# Design review: an antibody Fv against a Bacillales MmcQ-like protein

Target, the MmcQ-like protein: MVTTDDVRDLALSLSETEEHEHLGKLSFRVRNKIFAVIQPDGVSVAMKTTHDNREAYTSIAPEVFRVPDSFAKLSFMMVRIDRINQKEFGDLLIQAWKLVSPKKLVKAYSESCNR

Starting Fv: VH: QVQLVQSGAEVKKPGASVKVSCKASGYIPLIAGFNWMRQAPGQGLEWMGWILTRSGGTKYADKFQGRVTFTLDTSISTAYMELSRLRSDDTAVYYCARDKSLSYSLDYWGQGTLVTVSS VL: DVVMTQSPLSLPVTLGQPASISCRSSQSPPFSSSSSSFHWYLQKPGQSPQLLIYKLSNRASGVPDRFSGSGSGTDFTLKISRVEAEDVGVYYCMQERFTPDTFGQGTKLEIK

## The site

The Fv sits around target K87, which forms salt bridges with heavy-chain D99 and light-chain E96 and D101. CDR-H2 meets target Y57, E88 and D91, while CDR-H3 lies along target R83 to Q86 and the N-terminus. The light chain also reaches target D6 and D9.

Every structure and binding outcome here comes from computation rather than experiment. Residues are numbered sequentially along each chain, and each mutant is compared with the reference, the best design up to that point.

## CDR-H3 and neighbouring loops

In the predictions, heavy-chain L30V + Y104A appears to compromise binding. L30 only grazes target I60, but Y104 hydrogen-bonds to the backbone of target M1, V2 and I84 and rests against M1, N85 and Q86. Losing that ring and hydroxyl is a plausible cause, though the mutations are not separated and the mutant cannot be placed reliably.

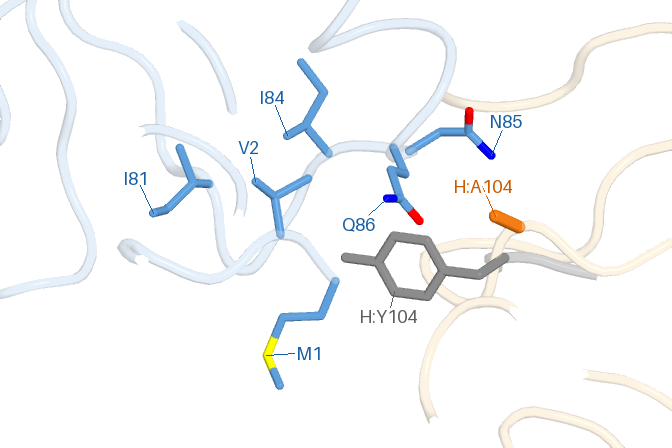
Heavy-chain Y104A near target M1, V2, I84, N85 and Q86, with the old side chain gray, the new one orange and target residues blue. Each close-up shows one of several predicted models, with close polar atoms joined by dashes; the text goes by what most predictions agree on, which may be fewer bonds.

Heavy-chain S101Y + light-chain F98I, placed in the reference, shifts predicted binding unfavorably. S101 makes a backbone-to-backbone hydrogen bond with target N85, while F98 has no lasting target contact. A bulky tyrosine might displace the loop, but the mutant's position is too uncertain to tell.

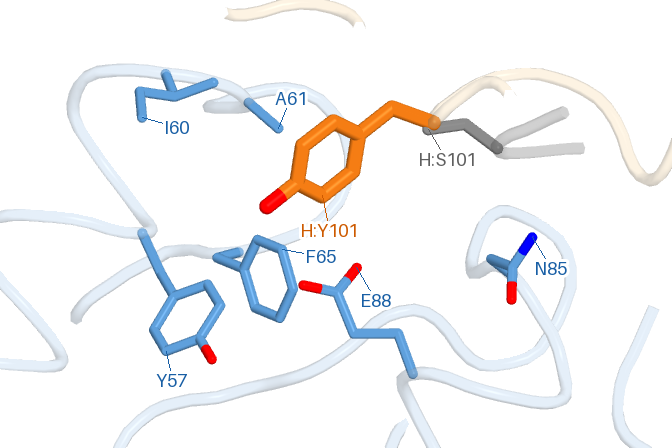
Heavy-chain S101Y with target Y57, I60, F65, N85 and E88.

## CDR-H2 and CDR-H3 around target N85 to D91

Heavy-chain R54H is predicted to be strongly detrimental. In CDR-H2, R54 lies against target Y57 and E88 and forms a salt bridge with E88. Histidine is shorter and mostly uncharged, so it probably cannot keep that pairing.

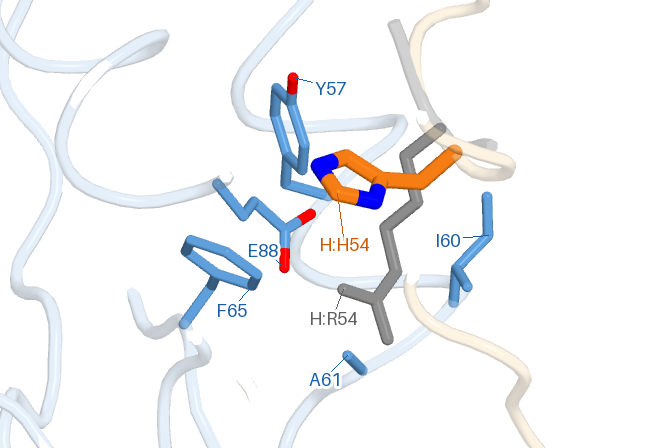
Heavy-chain R54H, overlaid on the reference pose, with target Y57 and E88.

Heavy-chain Y104N appears to compromise modelled binding severely, and no dependable complex emerges. Made alone, it shows that this CDR-H3 position matters. Asparagine can hydrogen-bond, but a short neutral amide seems a poor substitute for tyrosine's contacts around target M1 and I84.

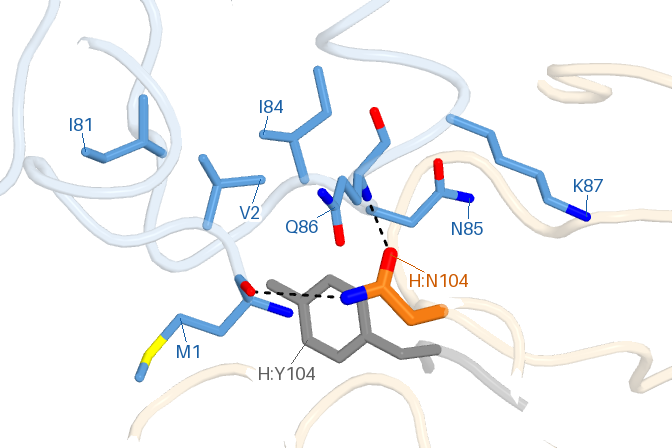
Heavy-chain Y104N with target M1, V2, I84, N85 and Q86.

Heavy-chain L52I + S55M shifts predicted binding sharply for the worse. L52 nestles against target K87, E88 and D91, and S55 hydrogen-bonds to D91. Isoleucine branches closer to the backbone and methionine lacks the hydroxyl, so either could spoil the fit.

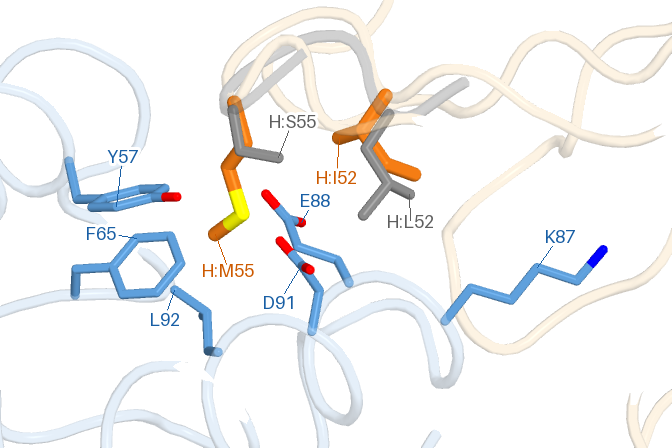
Heavy-chain L52I + S55M, overlaid on the reference pose, with target K87, E88 and D91.

Heavy-chain S101R + S103A is predicted to be highly detrimental. Both serines engage target N85 through hydrogen bonds involving backbone. Such bonds can survive substitution, so a change in loop shape is one possible explanation, with no trustworthy mutant structure to confirm it.

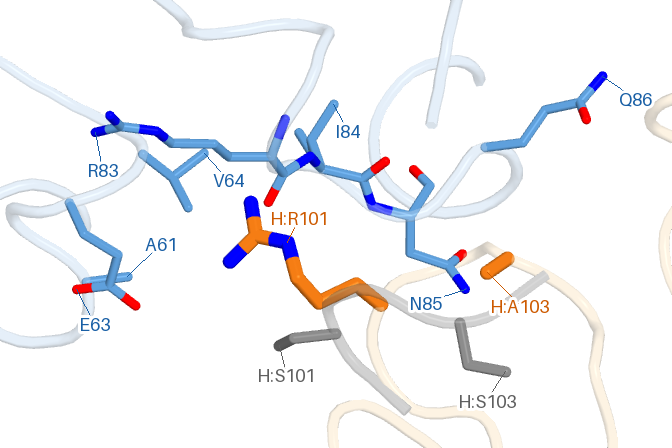
Heavy-chain S101R + S103A, overlaid on the reference pose, with target R83, I84, N85 and Q86.

By computation, heavy-chain R54L + light-chain F31Y appears to weaken binding greatly. Leucine is hydrophobic enough to suit target Y57 but cannot replace the salt bridge to E88. F31, in CDR-L1, has no stable target contact, which makes the lost charge the likelier cause.

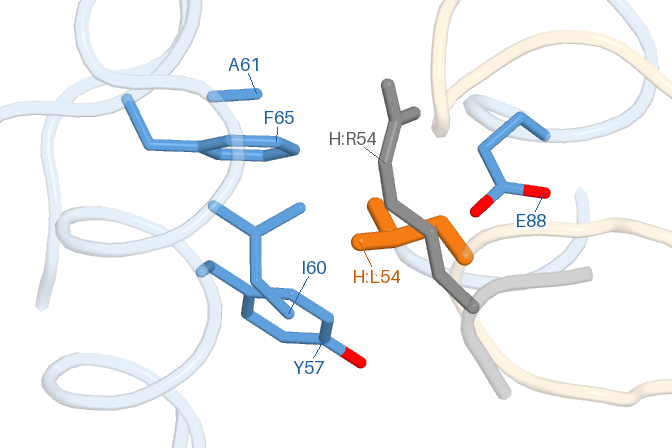
Heavy-chain R54L with target Y57, I60, F65 and E88.

Heavy-chain Y104H + light-chain F31H moves expected binding far in the unfavorable direction. Histidine at 104 keeps a ring but lacks the reach and hydroxyl with which tyrosine meets the target backbone. The mutant has no clear placement, and the light-chain mutation may also contribute.

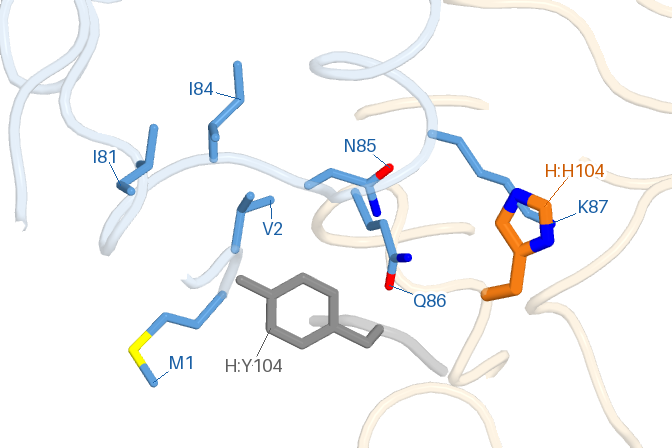
Heavy-chain Y104H, overlaid on the reference pose, with target M1, V2, I84, N85 and Q86.

## The target helix from Q86 to Q95

Heavy-chain G57S is predicted to be beneficial. Glycine at this CDR-H2 position makes no consistent contact, whereas serine hydrogen-bonds to target D91. The added donor beside a carboxylate likely explains the gain. This mutant becomes the reference.

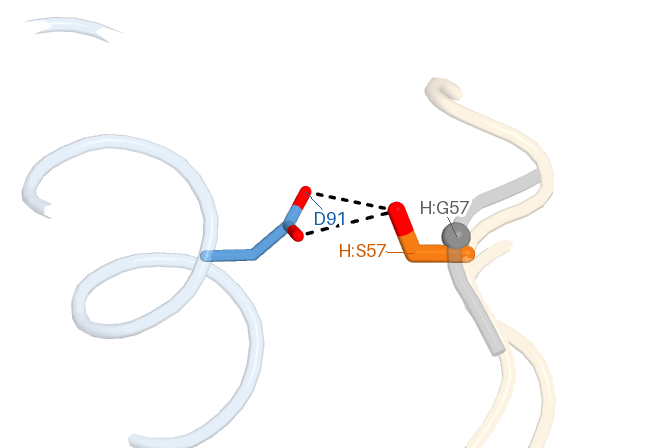
Heavy-chain G57S with target D91.

Light-chain E96T appears to compromise predicted binding badly. In the reference, this CDR-L3 glutamate has a salt bridge with target K87 and a backbone hydrogen bond to Q86. Threonine is shorter and neutral, and presumably leaves the lysine's charge less well balanced.

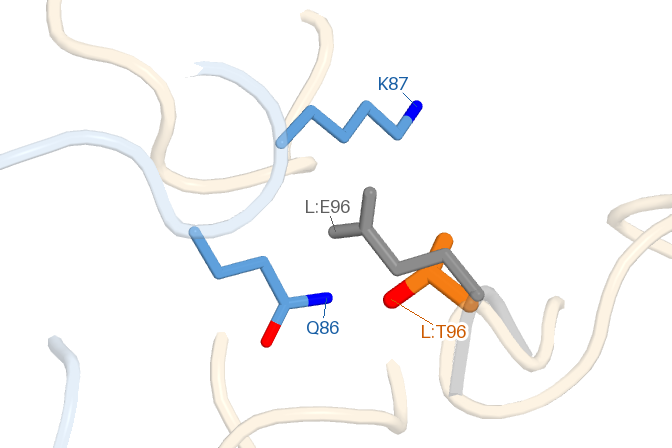
Light-chain E96T, overlaid on the reference pose, with target Q86 and K87.

Heavy-chain R54Y + L102P, placed in the reference, lowers computed binding steeply. Tyrosine cannot form the salt bridge with target E88. Proline replaces a leucine that leans on target R83, and it also constrains the CDR-H3 backbone. Either change could account for the loss.

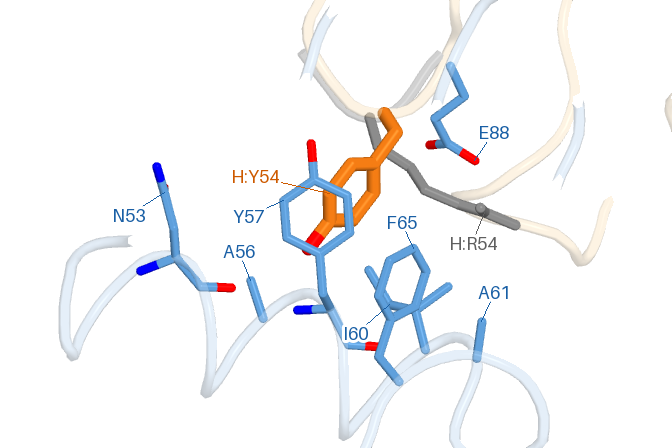
Heavy-chain R54Y, overlaid on the reference pose, with target Y57, I60 and E88.

Heavy-chain S57H + light-chain F98I is predicted to benefit binding. H57 keeps the hydrogen bond to target D91 and adds packing against D91 and Q95, although heavy-chain P29 loses its contact with target I60. Light-chain position 98 has no persistent contact before or after, so histidine is the likelier, though unproven, source of the gain. Both mutations carry forward.

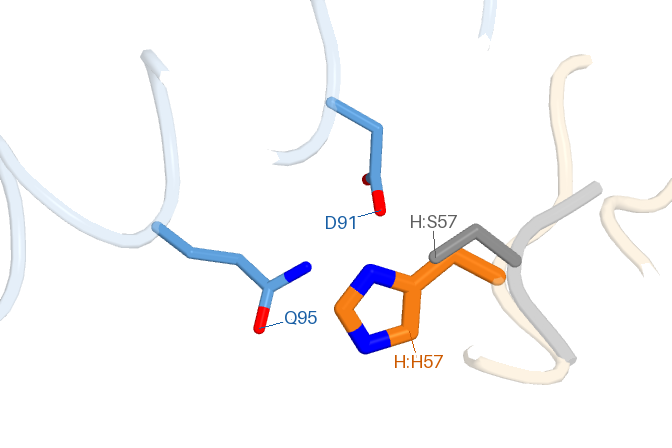
Heavy-chain S57H with target D91 and Q95.

## CDR-H1 at the rim

In the model, heavy-chain L30P appears to weaken binding greatly. L30 has no regular target contact in this reference, so contacts do not explain the result. A proline directly after heavy-chain P29 may distort the loop.

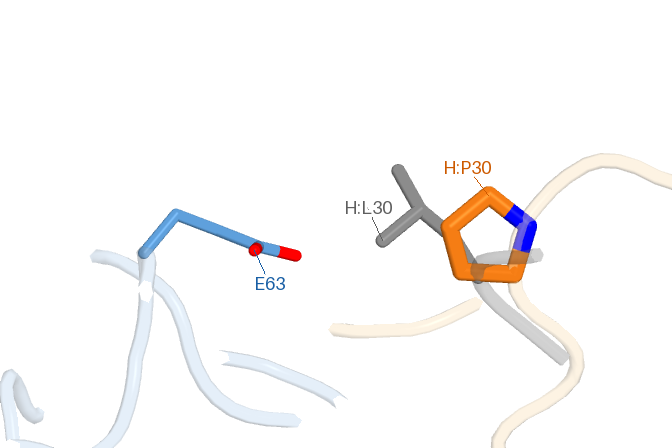
Heavy-chain L30P, overlaid on the reference pose, with target E63.

## CDR-H3 beside the target N-terminus

Heavy-chain Y104N, now placed in the updated reference, again shifts predicted binding far for the worse. Here Y104 only brushes target N85, and the mutant has no settled position, so the contacts say little about why the loss is so large.

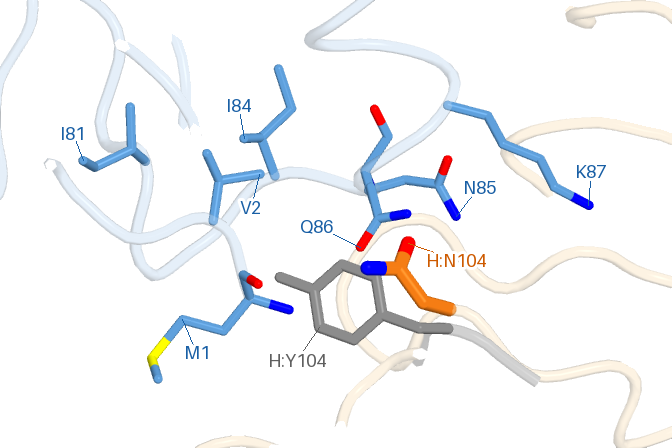
Heavy-chain Y104N, overlaid on the reference pose, with target M1, I84, N85 and Q86.

Heavy-chain Y104D + light-chain S34K is predicted to be strongly beneficial. D104 hydrogen-bonds to the backbone of target M1 and Q86 and fits against N85 and Q86. Heavy-chain P29 regains target I60, while heavy-chain S101 loses its backbone bond with N85.

Aspartate is about the size of asparagine, so charge may be the difference: a carboxylate should suit the target's N-terminus and the backbone NH groups where a helix begins at Q86. Light-chain position 34 makes no steady contact as serine or lysine, but its contribution is not isolated. Both mutations enter the reference.

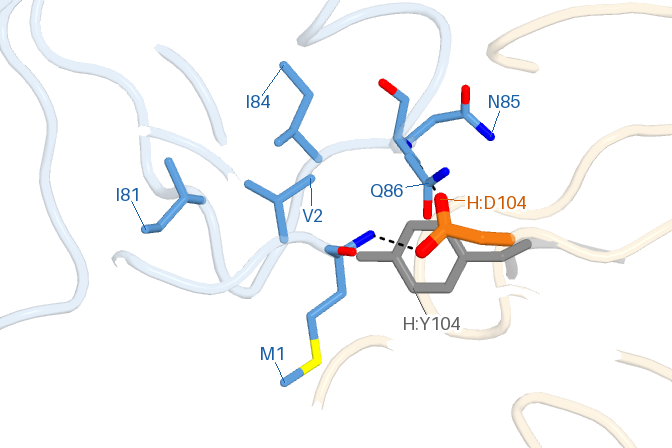
Heavy-chain Y104D with target M1, V2, N85 and Q86.

## CDR-H2 at target Y57 and E88

Heavy-chain R54N appears to compromise computed binding severely. R54 still lies against target Y57 and pairs with E88 in this reference. Asparagine is polar but has neither the length nor the charge, which suggests that polarity alone is not enough here.

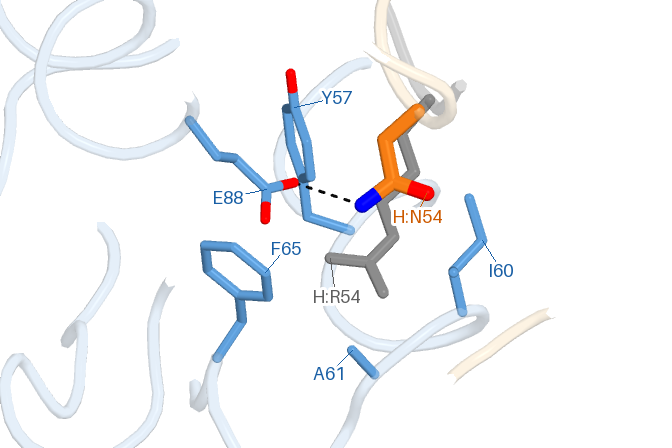
Heavy-chain R54N with target Y57, I60, F65 and E88.

## The whole interface

The best design carries heavy-chain G57H + Y104D and light-chain S34K + F98I. It is predicted to bind far better than the starting Fv, and its interface is modelled with confidence.

Final Fv: VH: QVQLVQSGAEVKKPGASVKVSCKASGYIPLIAGFNWMRQAPGQGLEWMGWILTRSGHTKYADKFQGRVTFTLDTSISTAYMELSRLRSDDTAVYYCARDKSLSDSLDYWGQGTLVTVSS VL: DVVMTQSPLSLPVTLGQPASISCRSSQSPPFSSKSSSFHWYLQKPGQSPQLLIYKLSNRASGVPDRFSGSGSGTDFTLKISRVEAEDVGVYYCMQERITPDTFGQGTKLEIK

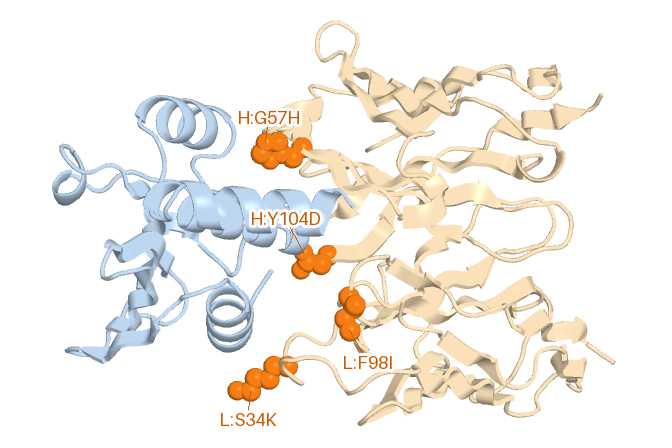
The final complex, with the target pale blue, the binder pale orange and side chains that differ from the start as orange spheres.

## What this target wants from a binder

The predictions favor an acidic pocket for target K87, formed by heavy-chain D99 and light-chain E96 and D101, with heavy-chain N35 and W50 alongside. Of these, only E96 is probed, and threonine there is strongly disfavored.

In CDR-H2 they favor a long, positive side chain at heavy-chain 54, facing target Y57 and E88. Every mutant that replaces this arginine fares far worse. Target D91 suits hydrogen-bond donors at heavy-chain 55 and 57, and histidine at 57 also reaches target Q95.

At heavy-chain 104 they favor aspartate against the backbone of target M1 and Q86, though it is tested only with light-chain S34K. Asparagine is disfavored there, as are the paired mutants carrying alanine or histidine.

The predictions also argue against proline at heavy-chain 30. With less certainty, because the mutations come in pairs, they discourage proline at heavy-chain 102, bulky residues at heavy-chain 101, and changing heavy-chain L52 and S55 together.